A binder for this site on the META domain-containing protein from Shewanella faces a mixed chemical surface. Across a helical stretch and its neighbouring loops, leucine, isoleucine and tyrosine side chains lie among acidic and basic ones, so an antibody Fv has to cover nonpolar patches without stranding charges away from water. All structures and outcomes here are computed predictions, with no experimental check.

Target sequence: MIKHFLGAAAVIFSLSACQSHTAIDNSTSLIGSWHIESVLSEPTIDYSPAKLIFSENGQLNGNTSCNPFMGSYTFENNVLTLTPAGTTRKACIEALMTQEQKVMLAMPLVISASIAQGKLRLVDQNKKTIMVLSKLT

Starting Fv: VH: QVQLVQSGAEVKKPGASVKVSCKASGYDITYSFIHWVRQAPGQGLEWMGRILVALGITKYAPRLQDRVTMTRDTSTSTVYMELSSLRSEDTAVYYCARGDLSGRKYMDVWGQGTTVTVSS VL: DVVMTQSPLSLPVTLGQPASISCKSSQSLEYGDKATFLNWFQQRPGQSPRRLIYKASKRDSGVPDRFSGSGSGTDFTLKISRVEAEDVGVYYCMQNLQAPFTFGQGTRLEIK

Here is the predicted structure of the unmutated complex.
């Protein structure tokens, strides 16, 4: 028997509140550890350890999926620049190695950031979402 | 509906090259992978490699990596597989299949196949 | 390379009876207790492969519930609870843990 669910589905046109994202105006709101939920419009794999850690001194650390990394960031005139510098070279399963490659190539594309409801959104010069991250704790 | 449509059959001589196309429709190919798999007559399936379309990042099977090249044209939603220095044992049906990292869309959609015949 | 070994390679089955196909990998296809990198494909005569099962046990959309996948580590099984005429074809297991990704040799299912 097929059940008919008439969703009077909300034709919620999500007015996905176009104003729900707030561009950051200083680096203080970036500080902390952020799990990478998506990169280049695709969710990270379920067991991904990928994260970015922004420190007050401009240090950027984390894990790109397989390898820890270190680098730096700057936030000047509302422009965010991520500069990965060093990483270990251990081998992981193919899925993590491939995701690591995506994360490493995605970081230089980032130009700005916005935060809403505990989600950090990193975007490129065309306002296309490059990464979505959630606060760790 | 999601589809992958491949170019038509090819007949080649040993030593030549072949370039097979795979055009996607019904989804945004840009941030997905396209895998290539071949099947010789009466044989099993052999993975040849894959390309992450947006960035052009490739991974090839080691047996083939000196002869295979995968490229893309994002403006036409098309990827290409080129195999050079063809031998009679390269006679096969060549398939493209889409993929992702999570596994849910990993080789869930396949092209119709392209027969490549290498004969002297 | 991860070697995938299927058995049997030929499987004649009486219509309406169950069928079972074994796939063994030369190394574990588990990543911790989080993920399993095993897929099953069906190839009907003259057609492209069609995915049936991913992550060892998850049935693809549109695949009849008479198909089920199970197993872990290095030992995996595809079962068909009641074989139908449309099930004729070759079945492949495939690992996507480590490149080069590899398929089993195939199991040819026939109605006897």
């Amino acid at each position: 028997m097929i059940k008919h669910f008439l969703g009077a589905a909300a034709v919620i046109f999500s007015l996905s509140a176009c104003q729900s994202h707030t561009a950051i105006d200083n680096s203080t709101s970036l500080i902390g550890s952020w799990h990478i939920e998506s990169v280049l419009s695709e969710p990270t794999i379920d067991y991904s350890p990928a994260k970015l850690i922004f420190s007050e001194n401009g240090q950027l650390n984390g894990n790109t999926s397989c390898n820890p990394f270190m680098g730096s960031y700057t936030f000047e005139n509302n422009v965010l620049t991520l500069t990965p510098a060093g990483t270990t070279r251990k081998a992981c399963i193919e899925a993590l190695m491939t995701q690591e490659q995506k994360v490493m190539l995605a970081m230089p594309l980032v130009i700005s950031a916005s935060i809403a409801q505990g989600k950090l959104r990193l975007v490129d010069q065309n306002k296309k979402t490059i990464m979505v991250l959630s606060k760790l704790t | 509906q999601v589809q992958l449509v491949q170019s038509g059959a090819e007949v080649k001589k040993p030593g030549a090259s072949v370039k097979v196309s795979c055009k996607a429709s019904g989804y945004d190919i840009t941030y997905s992978f396209i895998h290539w798999v071949r099947q010789a007559p009466g044989q099993g399936l052999e993975w040849m490699g894959r390309i992450l379309v947006a960035l052009g990042i490739t991974k090839y099977a080691p047996r083939l990596q000196d002869r295979v090249t995968m490229t893309r044209d994002t403006s036409t939603s098309t990827v290409y597989m080129e195999l050079s220095s063809l031998r009679s044992e390269d006679t096969a049906v060549y398939y493209c299949a889409r993929g992702d990292l999570s596994g849910r869309k990993y080789m869930d959609v396949w092209g119709q196949g392209t027969t490549v015949t290498v004969s002297s | 390379d991860v070697v995938m070994t299927q058995s049997p390679l030929s499987l004649p089955v009486t219509l309406g009876q169950p069928a079972s196909i074994s796939c063994k990998s030369s190394q574990s296809l588990e990543y911790g207790d989080k993920a399993t990198f095993l897929n099953w494909f069906q190839q009907r005569p003259g057609q492209s492969p069609r995915r049936l099962i991913y992550k060892a046990s998850k049935r693809d959309s549109g695949v009849p519930d008479r198909f089920s996948g199970s197993g872990s580590g290095t030992d995996f099984t595809l079962k068909i609870s009641r074989v139908e005429a449309e099930d004729v074809g070759v079945y492949y297991c495939m690992q996507n843990l480590q490149a080069p990704f590899t398929f089993g040799q195939g199991t040819r299912l026939e109605i006897k």

Residues are numbered sequentially along each chain, not by an antibody scheme. Each step is compared with the parent sequence, meaning the best design up to that point.

## Step 1: light-chain Y31A

Light-chain Tyr31 in CDR-L1 lies against target Tyr47, Ile93 and Leu96. Cutting it back to alanine gives a far poorer predicted binder, and the parent sequence stands. The variant has no reliable modelled placement, probably because a methyl group cannot cover the hydrophobic patch that the ring spans.

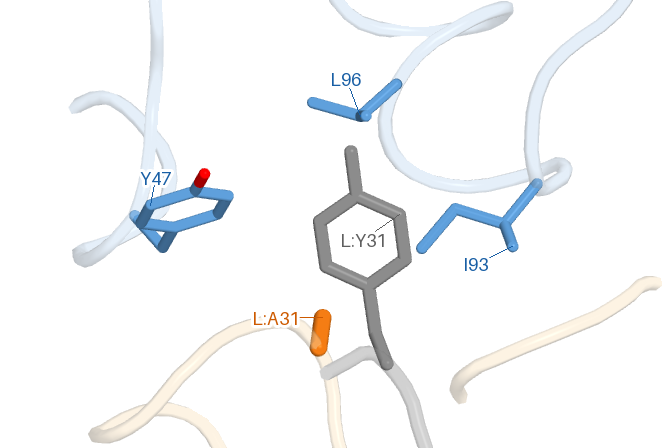
Light-chain Y31A beside target Tyr47, Ile93 and Leu96, with the old side chain in gray, the new one in orange and target residues in blue. Each close-up shows one of several predicted models, with close polar atoms joined by dashes; the text counts only contacts that most of the models share.

## Step 2: heavy-chain D100S and L101I

In CDR-H3, heavy-chain Asp100 sits near the like charge of target Glu42, while heavy-chain Leu101 touches target Ile45, Thr98 and Gln99. The double mutant is predicted to bind more tightly and becomes the parent sequence.

Ser100 hydrogen-bonds to target Glu42, as does the backbone of Ile101, which also contacts target Glu42, Thr98, Gln99 and Lys102. The pose shifts: heavy-chain Tyr31 trades target Ser41 and Lys128 for Leu105 and Leu109, and heavy-chain Phe33 replaces heavy-chain Leu52 against target Lys102. Relief of charge repulsion is a plausible cause, but neither mutation is tested alone.

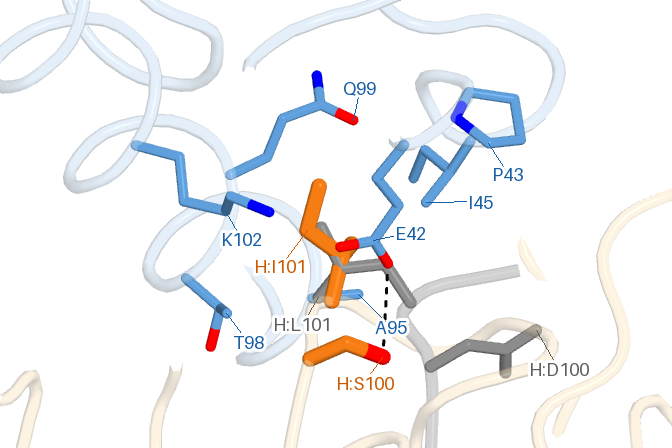
Heavy-chain D100S and L101I with target Glu42, Ile45, Thr98, Gln99 and Lys102.

## Step 3: light-chain Y31R

Light-chain Tyr31 now rests on target Ile45, Ile93 and Leu96. With arginine there, the Fv is predicted to bind far more weakly, so tyrosine stays. No dependable pose emerges. A flexible, charged side chain seems a poor substitute for a ring on this nonpolar surface.

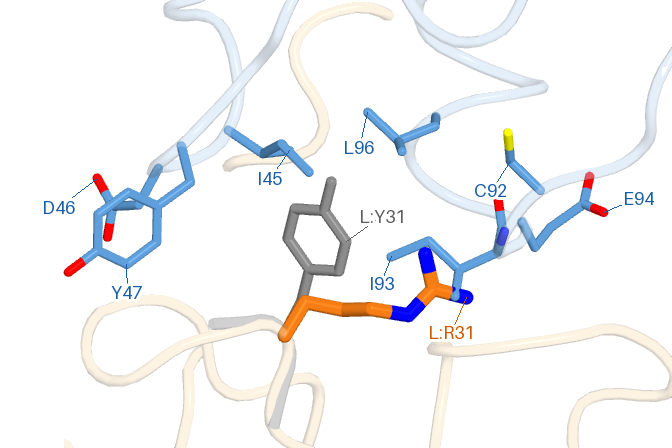
Light-chain Y31R, laid onto the parent pose, near target Ile45, Tyr47, Ile93 and Leu96.

## Step 4: heavy-chain L55N

Heavy-chain Leu55 in CDR-H2 touches target Leu105. The asparagine variant is a better predicted binder and is carried forward. Asn55 makes no consistent target contact, so the contacts do not explain the gain. A polar residue may simply suit this loop position.

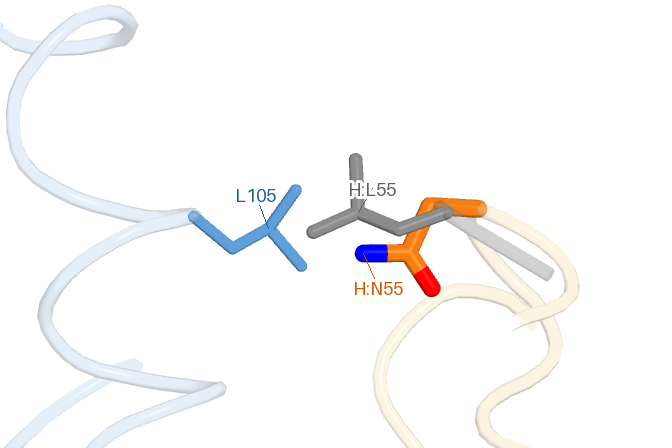
Heavy-chain L55N and target Leu105.

## Step 5: heavy-chain S100Y

Tyrosine replaces heavy-chain Ser100, a hydrogen-bond partner of target Glu42. Predicted binding is essentially unchanged, and serine is retained. The ring leans against Glu42, perhaps making up for the lost hydrogen bond.

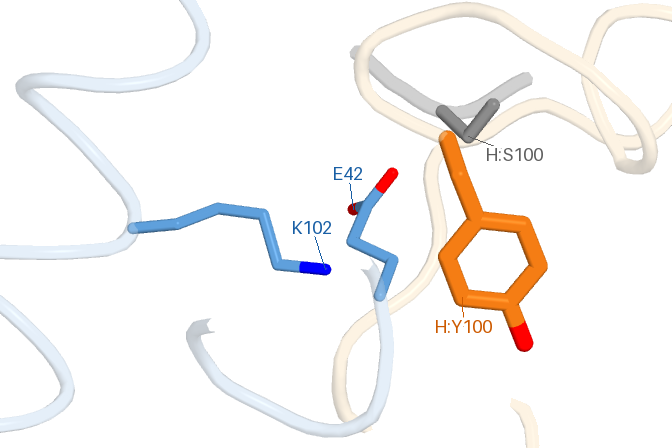
Heavy-chain S100Y with target Glu42 and Lys102.

## Step 6: heavy-chain Y31W and F33Y

In CDR-H1, heavy-chain Tyr31 covers target Leu40, Leu105 and Leu109, and heavy-chain Phe33 meets target Thr98 and Lys102. Enlarging both yields a much poorer predicted binder, and neither mutation is kept. The complex cannot be modelled with confidence. The bulkier indole or the added hydroxyl may not fit, but their effects cannot be separated.

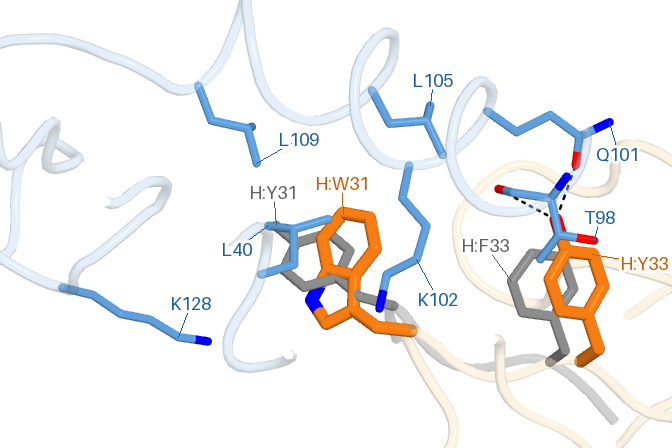
Heavy-chain Y31W and F33Y among target Leu40, Thr98, Lys102, Leu105 and Leu109.

## Step 7: heavy-chain L52I

Heavy-chain Leu52 in CDR-H2 only grazes target Gln101. The isoleucine variant is predicted to bind much more weakly and is dropped. Its placement is uncertain, and so slight a contact does not account for the loss. Branching next to the backbone might disturb the loop.

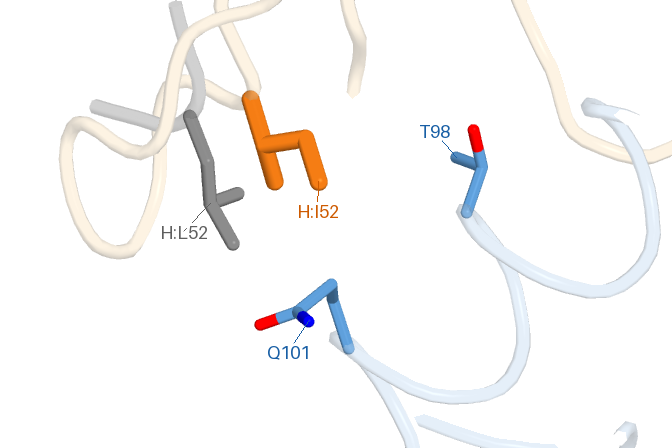
Heavy-chain L52I near target Thr98 and Gln101.

## Step 8: light-chain D33F

Light-chain Asp33 in CDR-L1 sits against target Tyr47. Phenylalanine leaves predicted binding about level, and the parent sequence is unchanged. The ring keeps the Tyr47 contact, while heavy-chain Arg50 and Ile101 gain packing against target Glu94 and Ile45, respectively. The position apparently does not require a negative charge.

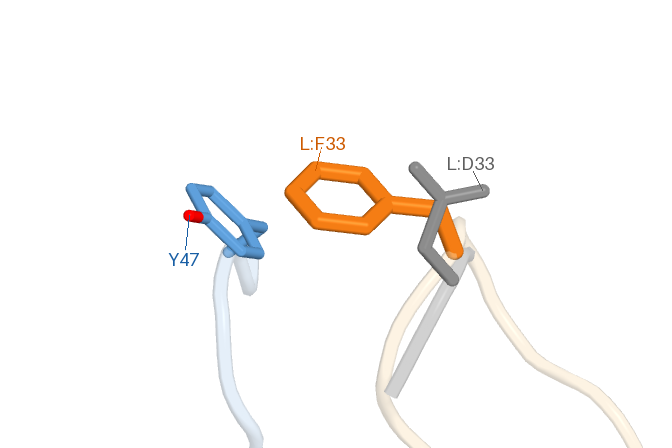
Light-chain D33F beside target Tyr47.

## Step 9: heavy-chain F33Q

Heavy-chain Phe33 contacts target Thr98 and Lys102. Glutamine makes the Fv a poorer predicted binder, so the ring stays. Gln33 just brushes Thr98, and light-chain Tyr31 and Asp33 lose their respective contacts with target Ile45 and Tyr47. This suggests that the phenyl ring helps seat the whole Fv.

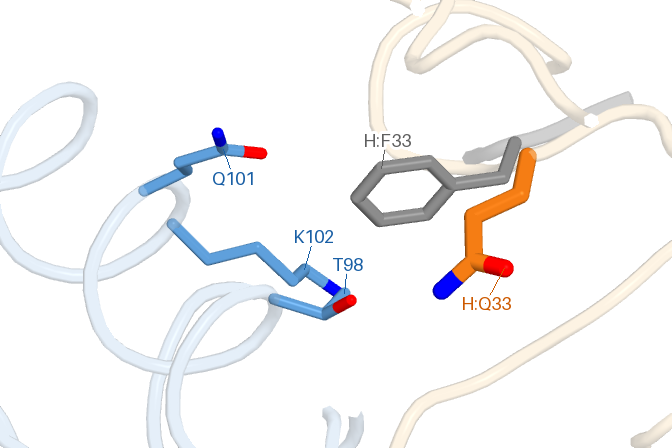
Heavy-chain F33Q with target Thr98, Gln101 and Lys102.

## Step 10: light-chain L97I

Light-chain Leu97 in CDR-L3 touches target Ile93 and shares a backbone-to-backbone hydrogen bond with target Glu94. With isoleucine, the design is predicted to bind more tightly, and it takes over as the parent sequence. Both interactions persist, leaving the gain unexplained by contacts alone. The β-branched residue may steady the bonded backbone.

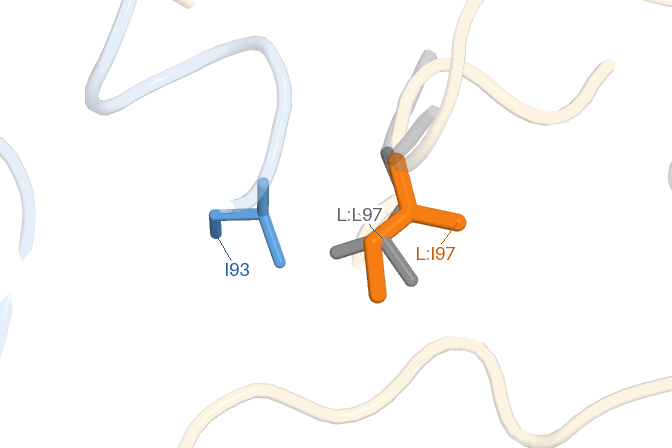
Light-chain L97I next to target Ile93.

## Step 11: heavy-chain Y31K and light-chain D33I

Heavy-chain Tyr31 lies over target Leu40, Leu105 and Leu109, whereas light-chain Asp33 now scarcely reaches target Tyr47. Mutating both produces a far poorer predicted binder, which is set aside. No trustworthy pose is found. Placing a charge among leucines is the likelier problem, given that light-chain position 33 accepts phenylalanine, but this pair cannot establish it.

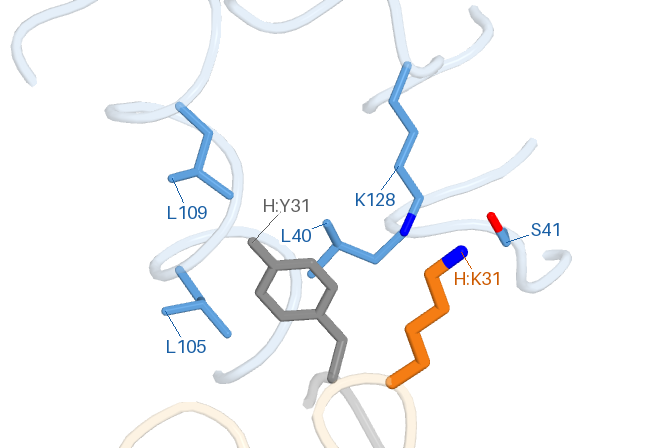
Heavy-chain Y31K, laid onto the parent pose, with target Leu40, Leu105 and Leu109.

## Step 12: heavy-chain S100H

Histidine takes the place of heavy-chain Ser100, which hydrogen-bonds to target Glu42. The variant is predicted to bind more weakly and is not kept.

His100 nevertheless touches target Glu42 and hydrogen-bonds to both it and target Lys102. Light-chain Lys55 gains a salt bridge to target Asp46, and light-chain Ala99 meets target Glu94. These added contacts do not explain the decline, though the cost of partly burying a polar imidazole could contribute.

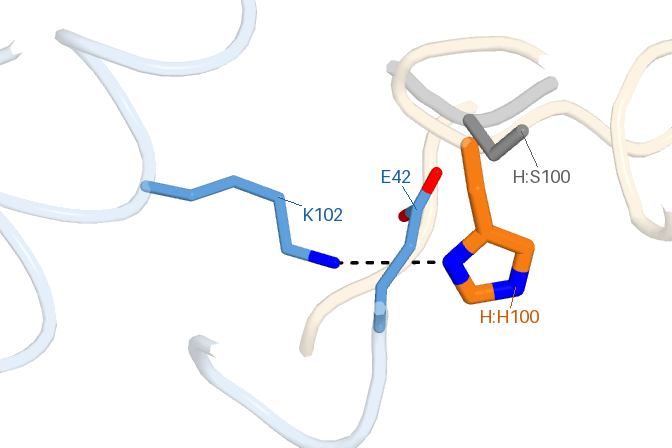
Heavy-chain S100H near target Glu42 and Lys102.

## Step 13: heavy-chain S100Y

Heavy-chain Ser100, still bonded to target Glu42, is again mutated to tyrosine, now alongside light-chain Ile97. The result is a comparable predicted binder, and serine remains. Tyr100 rests on Glu42 and light-chain Ala99 reaches target Glu94, while heavy-chain Phe33 and Ala54 lose touch with target Lys102 and Leu105, respectively. Since tyrosine is tolerated, size alone is unlikely to explain the histidine result.

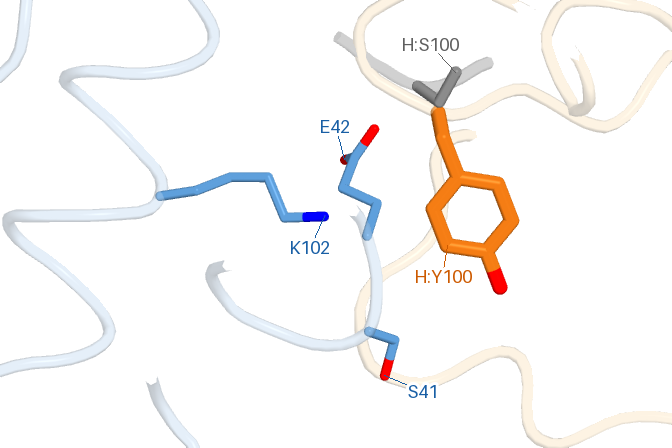
Heavy-chain S100Y with target Ser41, Glu42 and Lys102.

## Step 14: heavy-chain I101R

Heavy-chain Ile101 nestles among target Glu42, Ala95, Thr98, Gln99 and Lys102, with its backbone bonded to Glu42. Arginine gives a much poorer predicted binder, so isoleucine stays. The Fv no longer finds a convincing pose. Despite the nearby glutamate, this niche probably suits a compact hydrophobic group better than a long, charged one.

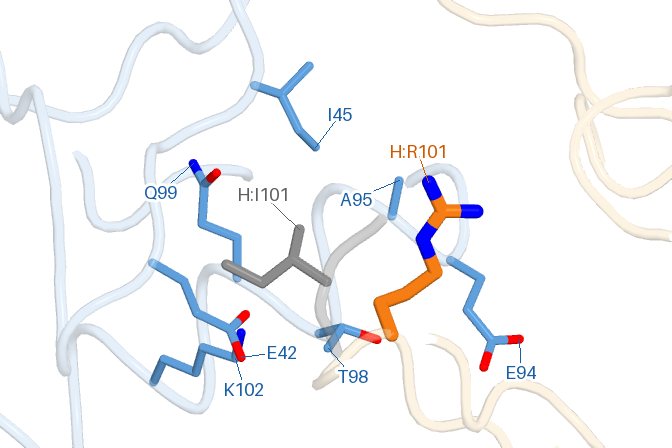
Heavy-chain I101R among target Glu42, Ala95, Thr98, Gln99 and Lys102.

## Step 15: light-chain F101L

Light-chain Phe101 in CDR-L3 lies against target Glu94. The leucine variant is predicted to bind far more tightly and becomes the parent sequence. Leu101 makes only glancing contact with Glu94, heavy-chain Lys59 loses its packing and salt bridge with that glutamate, and heavy-chain Leu52 settles against target Gln101. The contacts do not readily explain so large a gain, but the smaller side chain may relieve crowding.

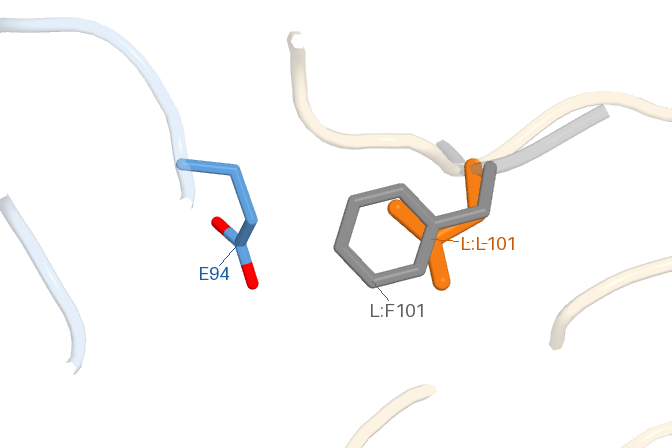
Light-chain F101L beside target Glu94.

## Step 16: heavy-chain S102Y

Heavy-chain Ser102 in CDR-H3 hydrogen-bonds to target Glu42 through its backbone. Tyrosine makes little difference to predicted binding and is not adopted. The bond survives and the ring adds contact with target Ile45, suggesting that the backbone matters more here than the side chain.

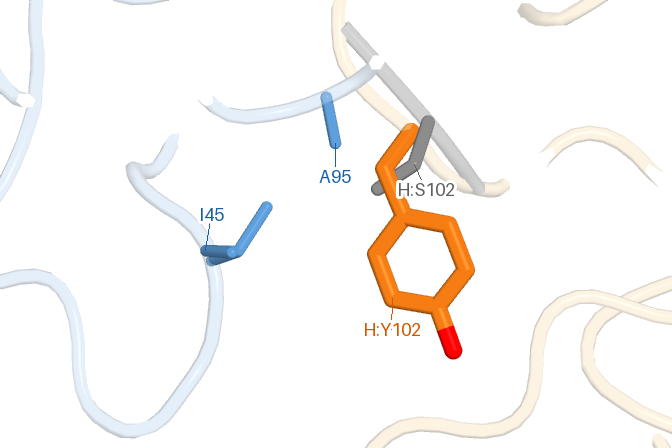
Heavy-chain S102Y with target Ile45 and Ala95.

## The best design and what the target favors

The top-ranked sequence: VH: QVQLVQSGAEVKKPGASVKVSCKASGYDITYSFIHWVRQAPGQGLEWMGRILVANGITKYAPRLQDRVTMTRDTSTSTVYMELSSLRSEDTAVYYCARGSISGRKYMDVWGQGTTVTVSS VL: DVVMTQSPLSLPVTLGQPASISCKSSQSLEYGDKATFLNWFQQRPGQSPRRLIYKASKRDSGVPDRFSGSGSGTDFTLKISRVEAEDVGVYYCMQNIQAPLTFGQGTRLEIK

It carries heavy-chain L55N, D100S and L101I with light-chain L97I and F101L. It is a far better predicted binder than the starting Fv, and its interface is modelled with confidence.

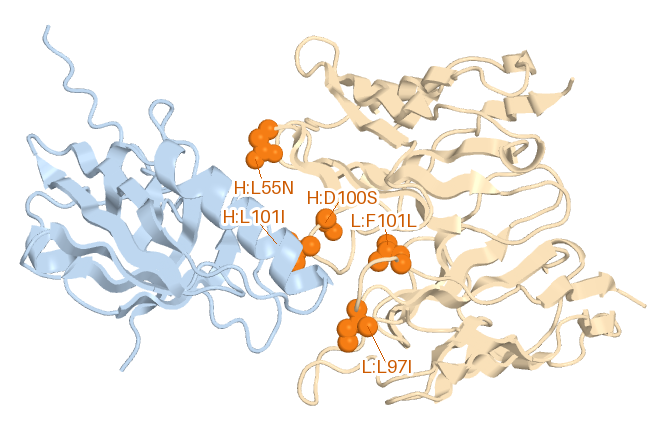
The whole final complex, with the target in pale blue, the binder in pale orange and side chains that differ from the start as orange spheres.

The predictions favor aromatic cover for the target's nonpolar patches: light-chain Tyr31 over target Ile45, Tyr47, Ile93 and Leu96, and heavy-chain Tyr31 over target Leu40, Leu105 and Leu109, although the latter is only mutated in pairs. Along the helix, they favor a phenyl ring at heavy-chain 33 and a compact hydrophobic residue at heavy-chain 101.

The target's glutamates take polar partners. Target Glu42 accepts hydrogen bonds from the CDR-H3 backbone, with serine or tyrosine nearby at heavy-chain 100. Target Glu94 pairs with heavy-chain Arg50 and the backbone of light-chain 97, where isoleucine is preferred. Leucine is favored at light-chain 101 and heavy-chain 52, and asparagine at heavy-chain 55.

The predictions disfavor alanine or arginine at light-chain 31. On the heavy chain, they disfavor glutamine at 33, isoleucine at 52, arginine at 101, and histidine or possibly aspartate at 100. Extra rings at light-chain 33 or heavy-chain 100 and 102 bring no clear predicted benefit, so fit appears to matter more at this site than added contact.